Substitutions in a minibinder against a DUF5615 family PIN-like protein

An aspartate on a loop of the DUF5615 family PIN-like protein from Argonema faces two helices of an 89-residue minibinder. Other acidic residues lie nearby, along with a helical patch of alanine and leucine and a loop bearing a tryptophan. All structures and binding effects described here are computed, not measured, and await experimental testing.

Target sequence: MKLLLDECIDRKLAKEFVGYEVKTVSQMGWAGTKNGQLLALAAAEFDIFITVDRNLSFQQNLPEFDIAVIVLQASSNRLADLTPLIPKVLGALPTAINGQAIVIGK

Starting binder sequence: QSLRDKLRIAENAQLRRRIVREMEEEKGEIPTDKELLRAVRRLFKKYEVSIGLMGSVIREAARKLFPEKGAEEQAEIARRVLEAYLAEN

Predicted starting complex, target first:
Amino acid sequence: MKLLLDECIDRKLAKEFVGYEVKTVSQMGWAGTKNGQLLALAAAEFDIFITVDRNLSFQQNLPEFDIAVIVLQASSNRLADLTPLIPKVLGALPTAINGQAIVIGK
Amino acid sequence: QSLRDKLRIAENAQLRRRIVREMEEEKGEIPTDKELLRAVRRLFKKYEVSIGLMGSVIREAARKLFPEKGAEEQAEIARRVLEAYLAEN
Repeated sequence: MKLLLDECIDRKLAKEFVGYEVKTVSQMGWAGTKNGQLLALAAAEFDIFITVDRNLSFQQNLPEFDIAVIVLQASSNRLADLTPLIPKVLGALPTAINGQAIVIGK
Repeated sequence: QSLRDKLRIAENAQLRRRIVREMEEEKGEIPTDKELLRAVRRLFKKYEVSIGLMGSVIREAARKLFPEKGAEEQAEIARRVLEAYLAEN
């Protein structure tokens, strides 16, 4: 299972996904790519896209994409505010379904 | 998930299988990622493939057409082919 972290997520968060292969949008050279193209590129190599963009499911027809999405909702996008969500994210990863988004918040 | 979303996912899976099968039937003409890109250009136009299906089609095609390559190399081929395709369109 390979995970892709959105550009806006602090890359240090990747350390919290022990046992998973994790890359960032920046590491892939995809910084600035529009969401539709980004999801298409991600589906070619990754299983899960993790983002803080609440509007992704409104902007994109997610059922068209063969990748699962996890949306993190915290008080801010700072590492200290995202890190507490990780136990819930790890529990959700086995249930993620292509074409669907799971929202994880406090 | 709505019934409409489930039907859309199933239809996409069926279309993906059809396109990959066409590429497999032309396997002798697709020895490298260059020829895969040519097949992608032709077939994505023929079937009017939506942006959402493109990545998974190429991922499965690389796995089927280049089974002797490891999963990492198959994924790299799929990524490069899709990047090249999107740069043209």

Binder helix 1 runs along the target's Pro63, Glu64 and Asp66, the aspartate in question. Helix 3 spans the site from Asp66 to Asp47, and helix 4 covers Met28, Trp30, Ala40, Leu41 and Glu45. Each mutant is made from, and compared with, the best design so far, called the baseline.

Mutant 1. R16Y replaces a helix 1 arginine that forms a salt bridge with target Asp66. Against the target, the variant is predicted to perform worse than the baseline. Tyr16 finds no lasting contact. Elsewhere, binder Glu83 gains contact with target Leu41, while binder Arg59 loses its hydrogen bond to the target's Phe46 backbone. The likely cost is the missing charge pair, and the substitution is dropped.

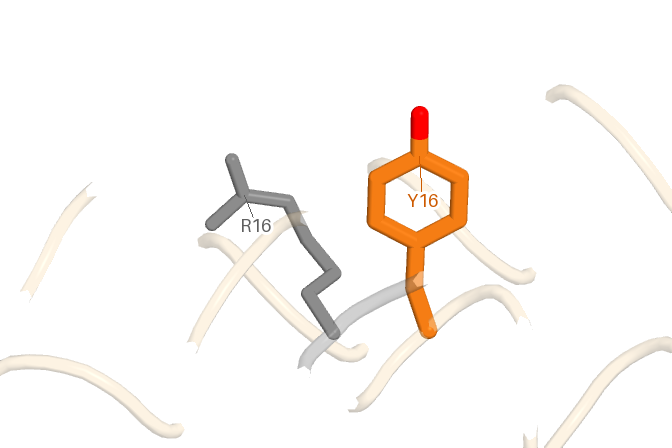
R16Y, with the old binder laid onto the new pose (old side chain gray, new one orange, target residues blue in the close-ups, though none is near enough to draw here). Only one of the repeated predictions is pictured each time, with dashes for its possible hydrogen bonds; a bond that most other predictions lack is treated as absent in the text.

Mutant 2. R79H changes a helix 4 arginine that lies against target Met28 and Trp30 and pairs with Glu45. With R79H, the binder's predicted hold on the target loosens greatly. The complex cannot be modelled reliably, so new contacts are unknown. A short, mostly neutral ring is probably a poor stand-in for a long, flexible, positive side chain. Arg79 stays.

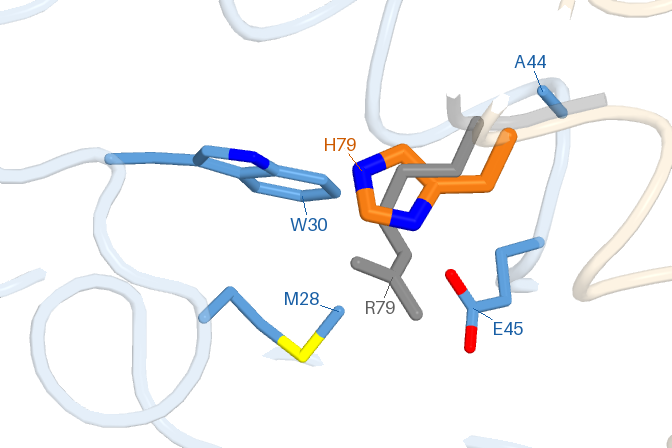
R79H near target Met28, Trp30, Ala44 and Glu45.

Mutant 3. Q1E alters the binder's first residue, which touches target Gln100, and L86I alters a helix 4 leucine resting on target Gln37 and Leu41. So edited, the binder is predicted to bind less strongly. Glu1 has no persistent partner, and Ile86 keeps Leu41 but loses Gln37, perhaps because isoleucine branches closer to the backbone. Either loss could be responsible, and neither substitution is kept.

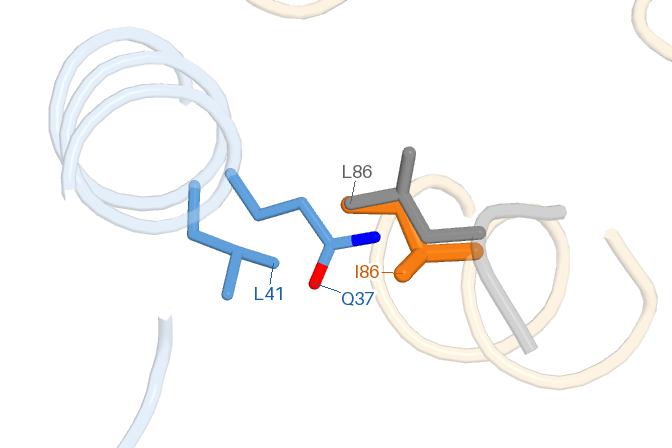
L86I beside target Gln37 and Leu41.

Mutant 4. N12E replaces a helix 1 asparagine that only grazes target Pro63 and Glu64. The substitution is expected to lower affinity sharply. No dependable binding arrangement emerges. A new carboxylate close to target Glu64 and Asp66 would plausibly be repelled, so even a lightly engaged position can be sensitive to charge. The baseline is unchanged.

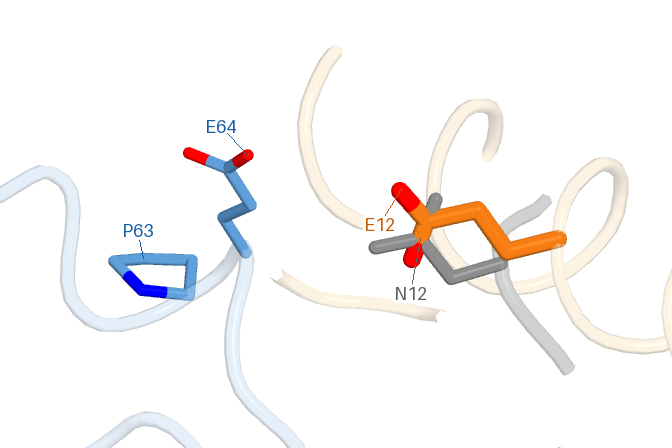
N12E near target Pro63 and Glu64.

Mutant 5. N12H changes the same asparagine, together with L82M in helix 4, where leucine contacts target Ala40 and Leu41. Predicted target engagement is greatly improved relative to the baseline. His12 lies against Glu64 and forms a hydrogen bond to Asp66, while Met82 keeps the leucine's partners and adds Ala44. Histidine offers the acidic loop a donor without a negative charge, and flexible methionine appears to cover more of the nonpolar patch. Their contributions cannot be separated, and both enter the new baseline.

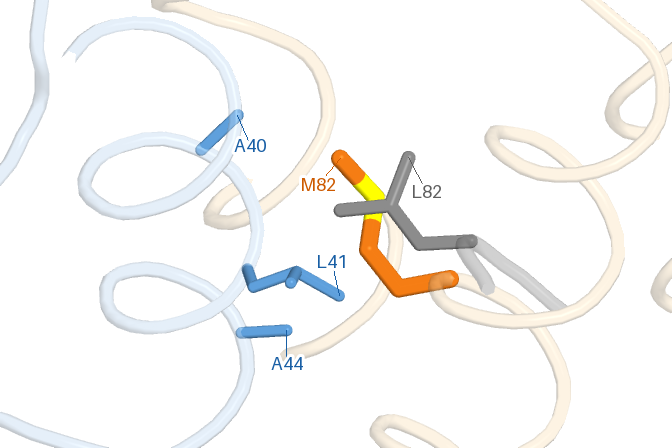
L82M against target Ala40, Leu41 and Ala44.

Mutant 6. H12F removes the histidine that engages target Glu64 and Asp66. G55K adds a side chain in helix 3, where glycine skims target Ala40, Ala43 and Ala44. The computed comparison puts this mutant far below the baseline. Its placement on the target is uncertain. Phenylalanine cannot supply the hydrogen bond to Asp66, and lysine may find no room against the alanines, so either could be at fault. Both are discarded.

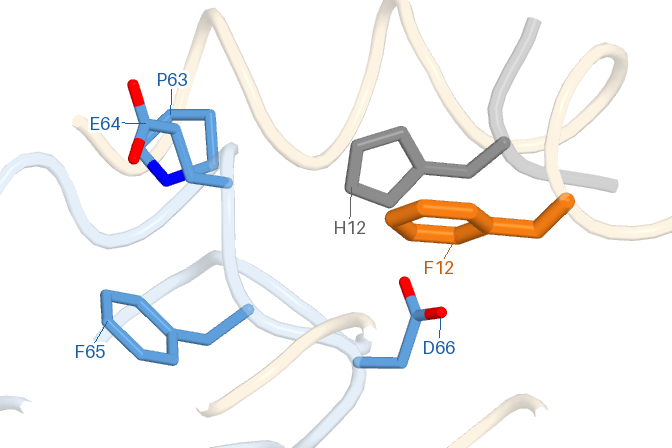
H12F, with the variant laid onto the earlier design's pose, near target Pro63, Glu64, Phe65 and Asp66.

Mutant 7. G52I replaces a helix 3 glycine whose backbone forms a hydrogen bond with the backbone of target Asp66. The variant is predicted to perform much worse than the baseline, and no trustworthy complex is obtained. A bond between backbones requires close approach, which a bulky, branched side chain probably obstructs. Gly52 is retained.

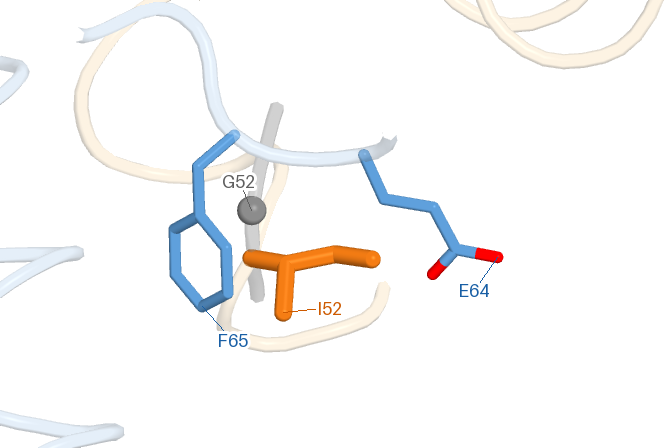
G52I near target Glu64 and Phe65.

Mutant 8. R59I changes a helix 3 arginine that lies along target Ala44 and Glu45, donates a hydrogen bond to the Phe46 backbone and forms a salt bridge with Asp47. The modelled hold on the target becomes far looser, and the binder has no well-defined position. Isoleucine lacks the reach, the charge and the donors of arginine, which probably leaves this polar part of the site unsatisfied. Arg59 stays.

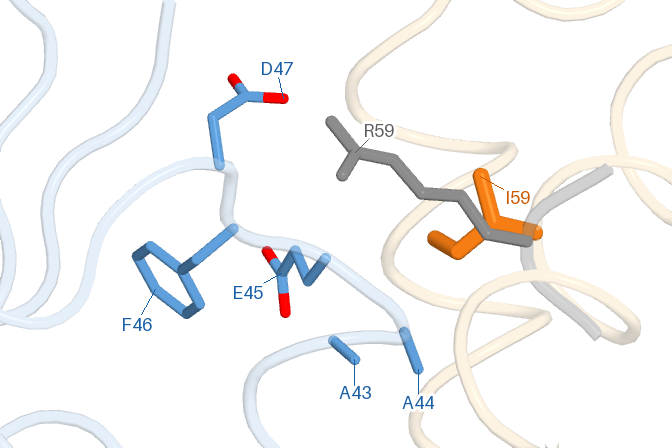
R59I, with the variant laid onto the earlier design's pose, beside target residues Ala43 through Asp47.

Mutant 9. S56A replaces a helix 3 serine that touches target Asp66 and forms a hydrogen bond to it. A75L enlarges a helix 4 alanine that sits against target Glu45. With both, the binder is predicted to bind much less strongly. Each new residue still touches the same partner, but the hydrogen bond disappears with the hydroxyl. That loss is a plausible cause, although crowding by leucine cannot be excluded. Neither is carried forward.

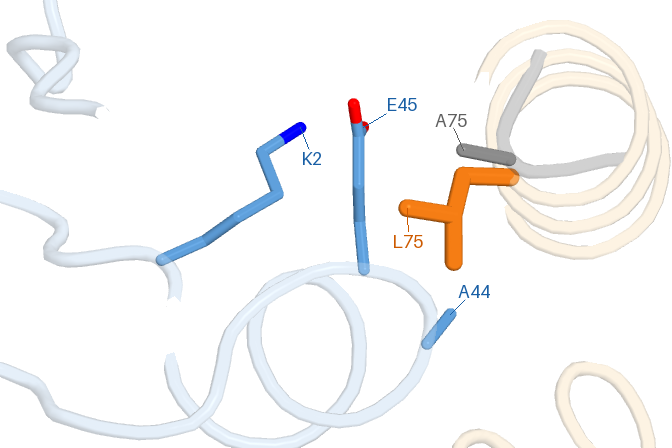
A75L near target Lys2, Ala44 and Glu45.

Mutant 10. R79K replaces the helix 4 arginine, which in the present baseline rests on target Met28 and Trp30. The substitution is expected to raise affinity. Lys79 preserves both contacts and adds a hydrogen bond to the Met28 backbone. Unlike histidine, lysine retains a long, flexible chain and a positive charge, and its compact tip may fit the backbone carbonyl better than that of arginine. This mutant becomes the baseline.

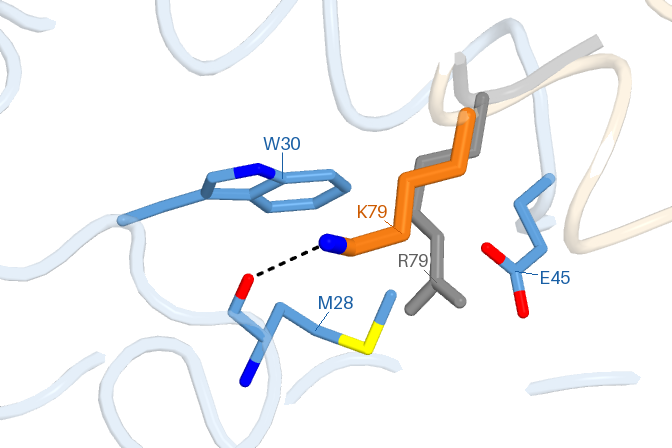
R79K beside target Met28, Trp30 and Glu45.

Mutant 11. D5A shortens a helix 1 aspartate that makes only glancing contact with target Pro63 and Gln100. Computed engagement of the target improves over the baseline. Ala5 settles against Gly99 and Gln100, and its neighbors in the binder gain too: Ser2 forms a hydrogen bond to Gln100, Arg4 contacts Pro63, and Arg8 forms a salt bridge with Glu64. A small, uncharged, helix-favoring residue seems to let this end of the helix seat more closely. D5A joins the baseline.

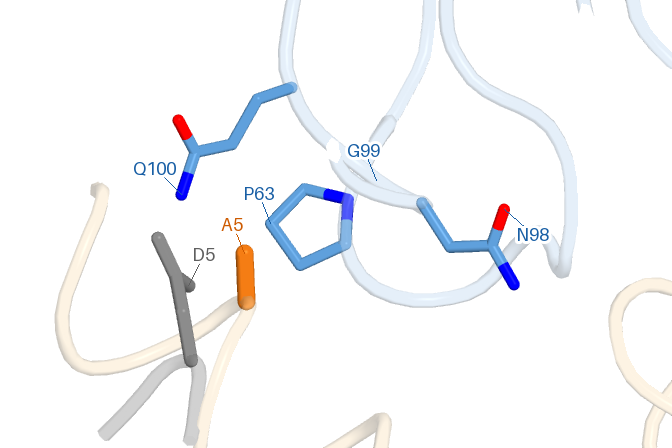
D5A near target Pro63, Asn98, Gly99 and Gln100.

Mutant 12. A5E replaces the alanine lying against target Gly99 and Gln100, and G52E replaces the glycine bonded to the target's Asp66 backbone. The variant is predicted to fare far worse than the baseline, and its binding mode is unresolved. Both substitutions put bulk and negative charge where the chains run close. This agrees with the earlier results at positions 5 and 52, though it does not apportion the loss. Both are rejected.

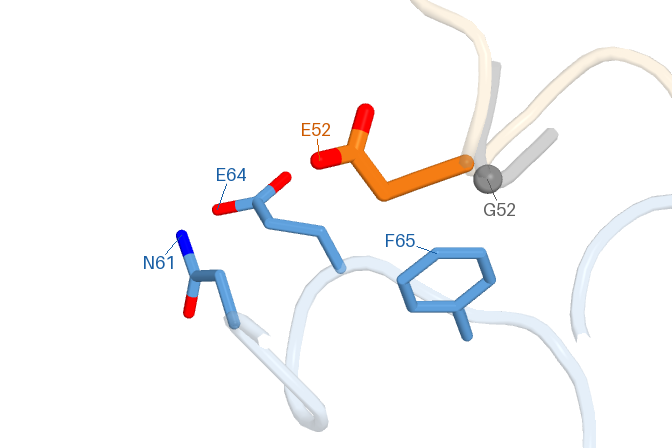
G52E near target Asn61, Glu64 and Phe65.

Mutant 13. R59H changes the arginine that now contacts target Ala44 and Glu45, forms hydrogen bonds to the Glu45 and Phe46 backbones, and pairs with Asp47. The predicted hold on the target loosens greatly. His59 reaches only Ala44, touching it and bonding to its backbone. Taken with R59I, this suggests that polarity alone is insufficient and that the position needs the length and charge to reach Asp47. Arg59 is kept.

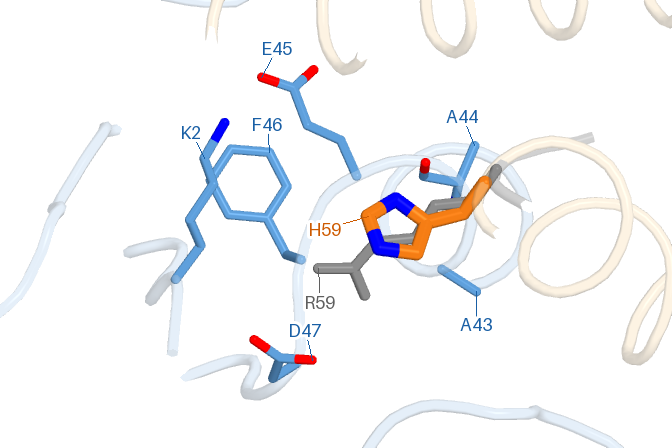
R59H near target Lys2 and residues Ala43 through Asp47.

Mutant 14. R16A truncates the helix 1 arginine paired with target Asp66. So edited, the binder is predicted to bind far less strongly. Ala16 makes no stable contact. Binder Ile51 picks up target Gln37, but Ser2 loses its bond to Gln100, Arg4 its contact with Pro63, and Lys79 its bond to the Met28 backbone. Since both a large and a small neutral residue do worse here, the salt bridge probably helps position the whole binder. Arg16 is retained.

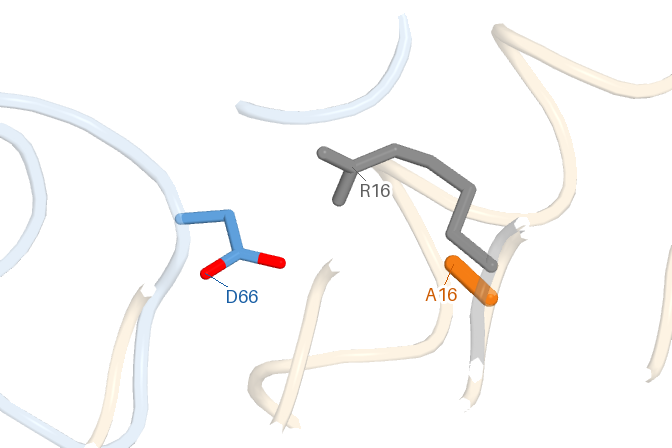
R16A and target Asp66.

Mutant 15. S56F replaces the serine hydrogen-bonded to target Asp66, and A75G removes the methyl group resting on target Glu45. Together they are expected to lower affinity steeply. Phe56 touches Asp66 without a hydrogen bond, and Gly75 scarcely meets Glu45. Binder Ile51 gains target Gln37, but the Ser2–Gln100 bond, the Arg4–Pro63 contact and the bond from Arg59 to the Glu45 backbone are lost. The missing hydroxyl is again a suspect, though the ring's bulk or a glycine-weakened helix could also contribute. The baseline stands.

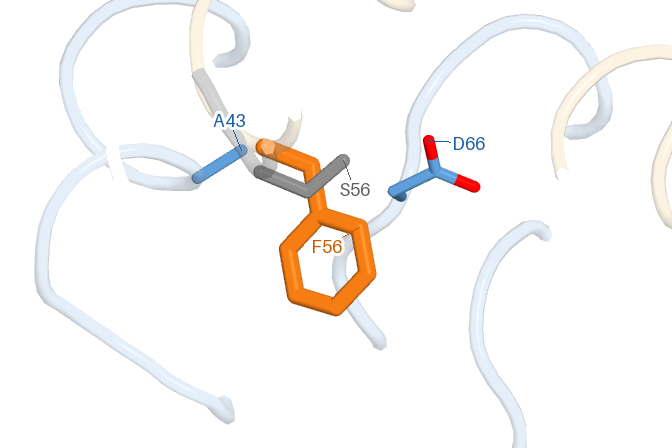
S56F near target Ala43 and Asp66.

Mutant 16. K79Y replaces the lysine that lies against target Met28 and Trp30 and bonds to the Met28 backbone. The computed comparison places the mutant below the baseline. Tyr79 contacts Met28, Trp30 and Glu45, and binder Glu83 gains target Leu41, but the backbone bond is gone. The added contact apparently does not make up for a flexible, positive hydrogen-bond donor, consistent with the result for histidine. Lys79 stays.

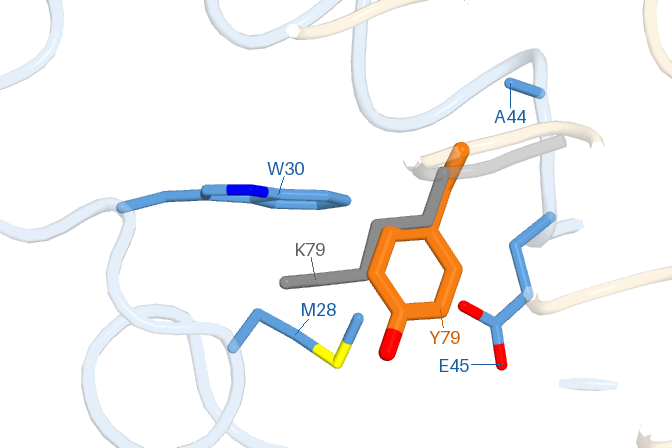
K79Y beside target Met28, Trp30, Ala44 and Glu45.

Mutant 17. R4T changes a helix 1 arginine that forms a hydrogen bond to target Asn61 and touches Pro63, and A75I enlarges the alanine against target Glu45. The variant is predicted to perform much worse than the baseline. Thr4 keeps Pro63 but loses Asn61. Ile75 still meets Glu45, while nearby binder Lys79 loses its bond to the Met28 backbone. Threonine may be too short, and isoleucine may displace helix 4, but the two effects are not separated. Neither substitution is kept.

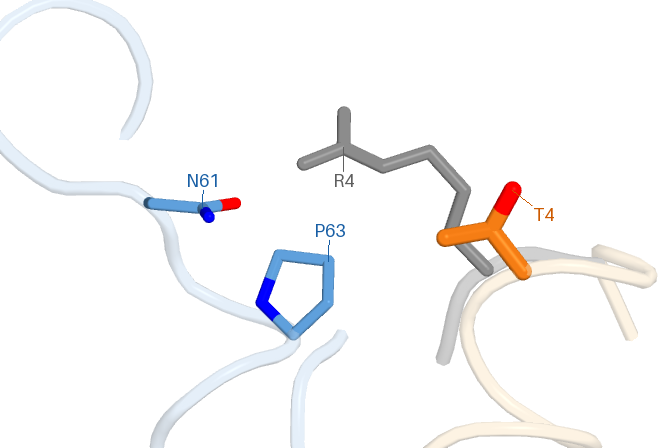
R4T near target Asn61 and Pro63.

The best design overall is mutant 11, which carries D5A, N12H, R79K and L82M. It is predicted to bind far better than the starting binder, and its interface is modelled with confidence.

Final binder sequence: QSLRAKLRIAEHAQLRRRIVREMEEEKGEIPTDKELLRAVRRLFKKYEVSIGLMGSVIREAARKLFPEKGAEEQAEIAKRVMEAYLAEN

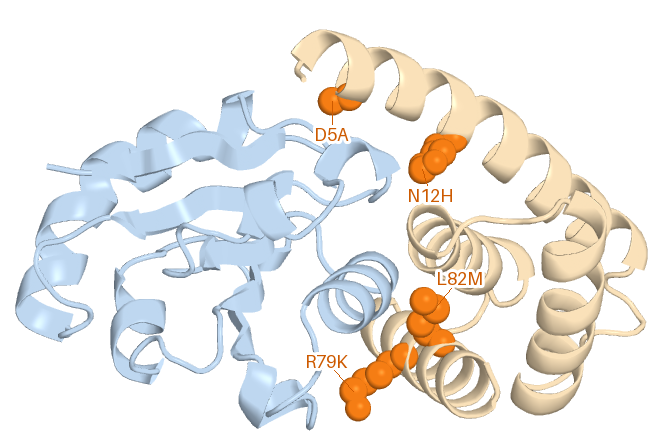
The final complex, with the target pale blue, the binder pale orange and the side chains that differ from the start as orange spheres.

The predictions favor a binder that meets the target's acidic loops with positive charge and hydrogen-bond donors. Target Asp66 is the focus, pairing with binder Arg16, accepting hydrogen bonds from His12 and Ser56, and meeting Gly52 backbone to backbone. Binder Arg59 supplies the long, charged side chain that reaches Asp47 and the Glu45 and Phe46 backbones, while Arg8 pairs with Glu64. At the edges of the site, the predictions favor lysine at binder position 79 against Met28 and Trp30, and a small, neutral residue at position 5 against Gly99 and Gln100. Nonpolar binder residues Ile51, Met82 and Leu86 cover the patch formed by target Ala40, Leu41, Ala44 and Phe65.

The same predictions argue against acidic residues at binder positions 5 and 12, bulk at 52, neutral replacements for Arg16 or Arg59, and rings at 79. They also support keeping Arg4, His12, Gly55, Ser56, Ala75, Met82 and Leu86, with less certainty, because the evidence for each comes from paired substitutions.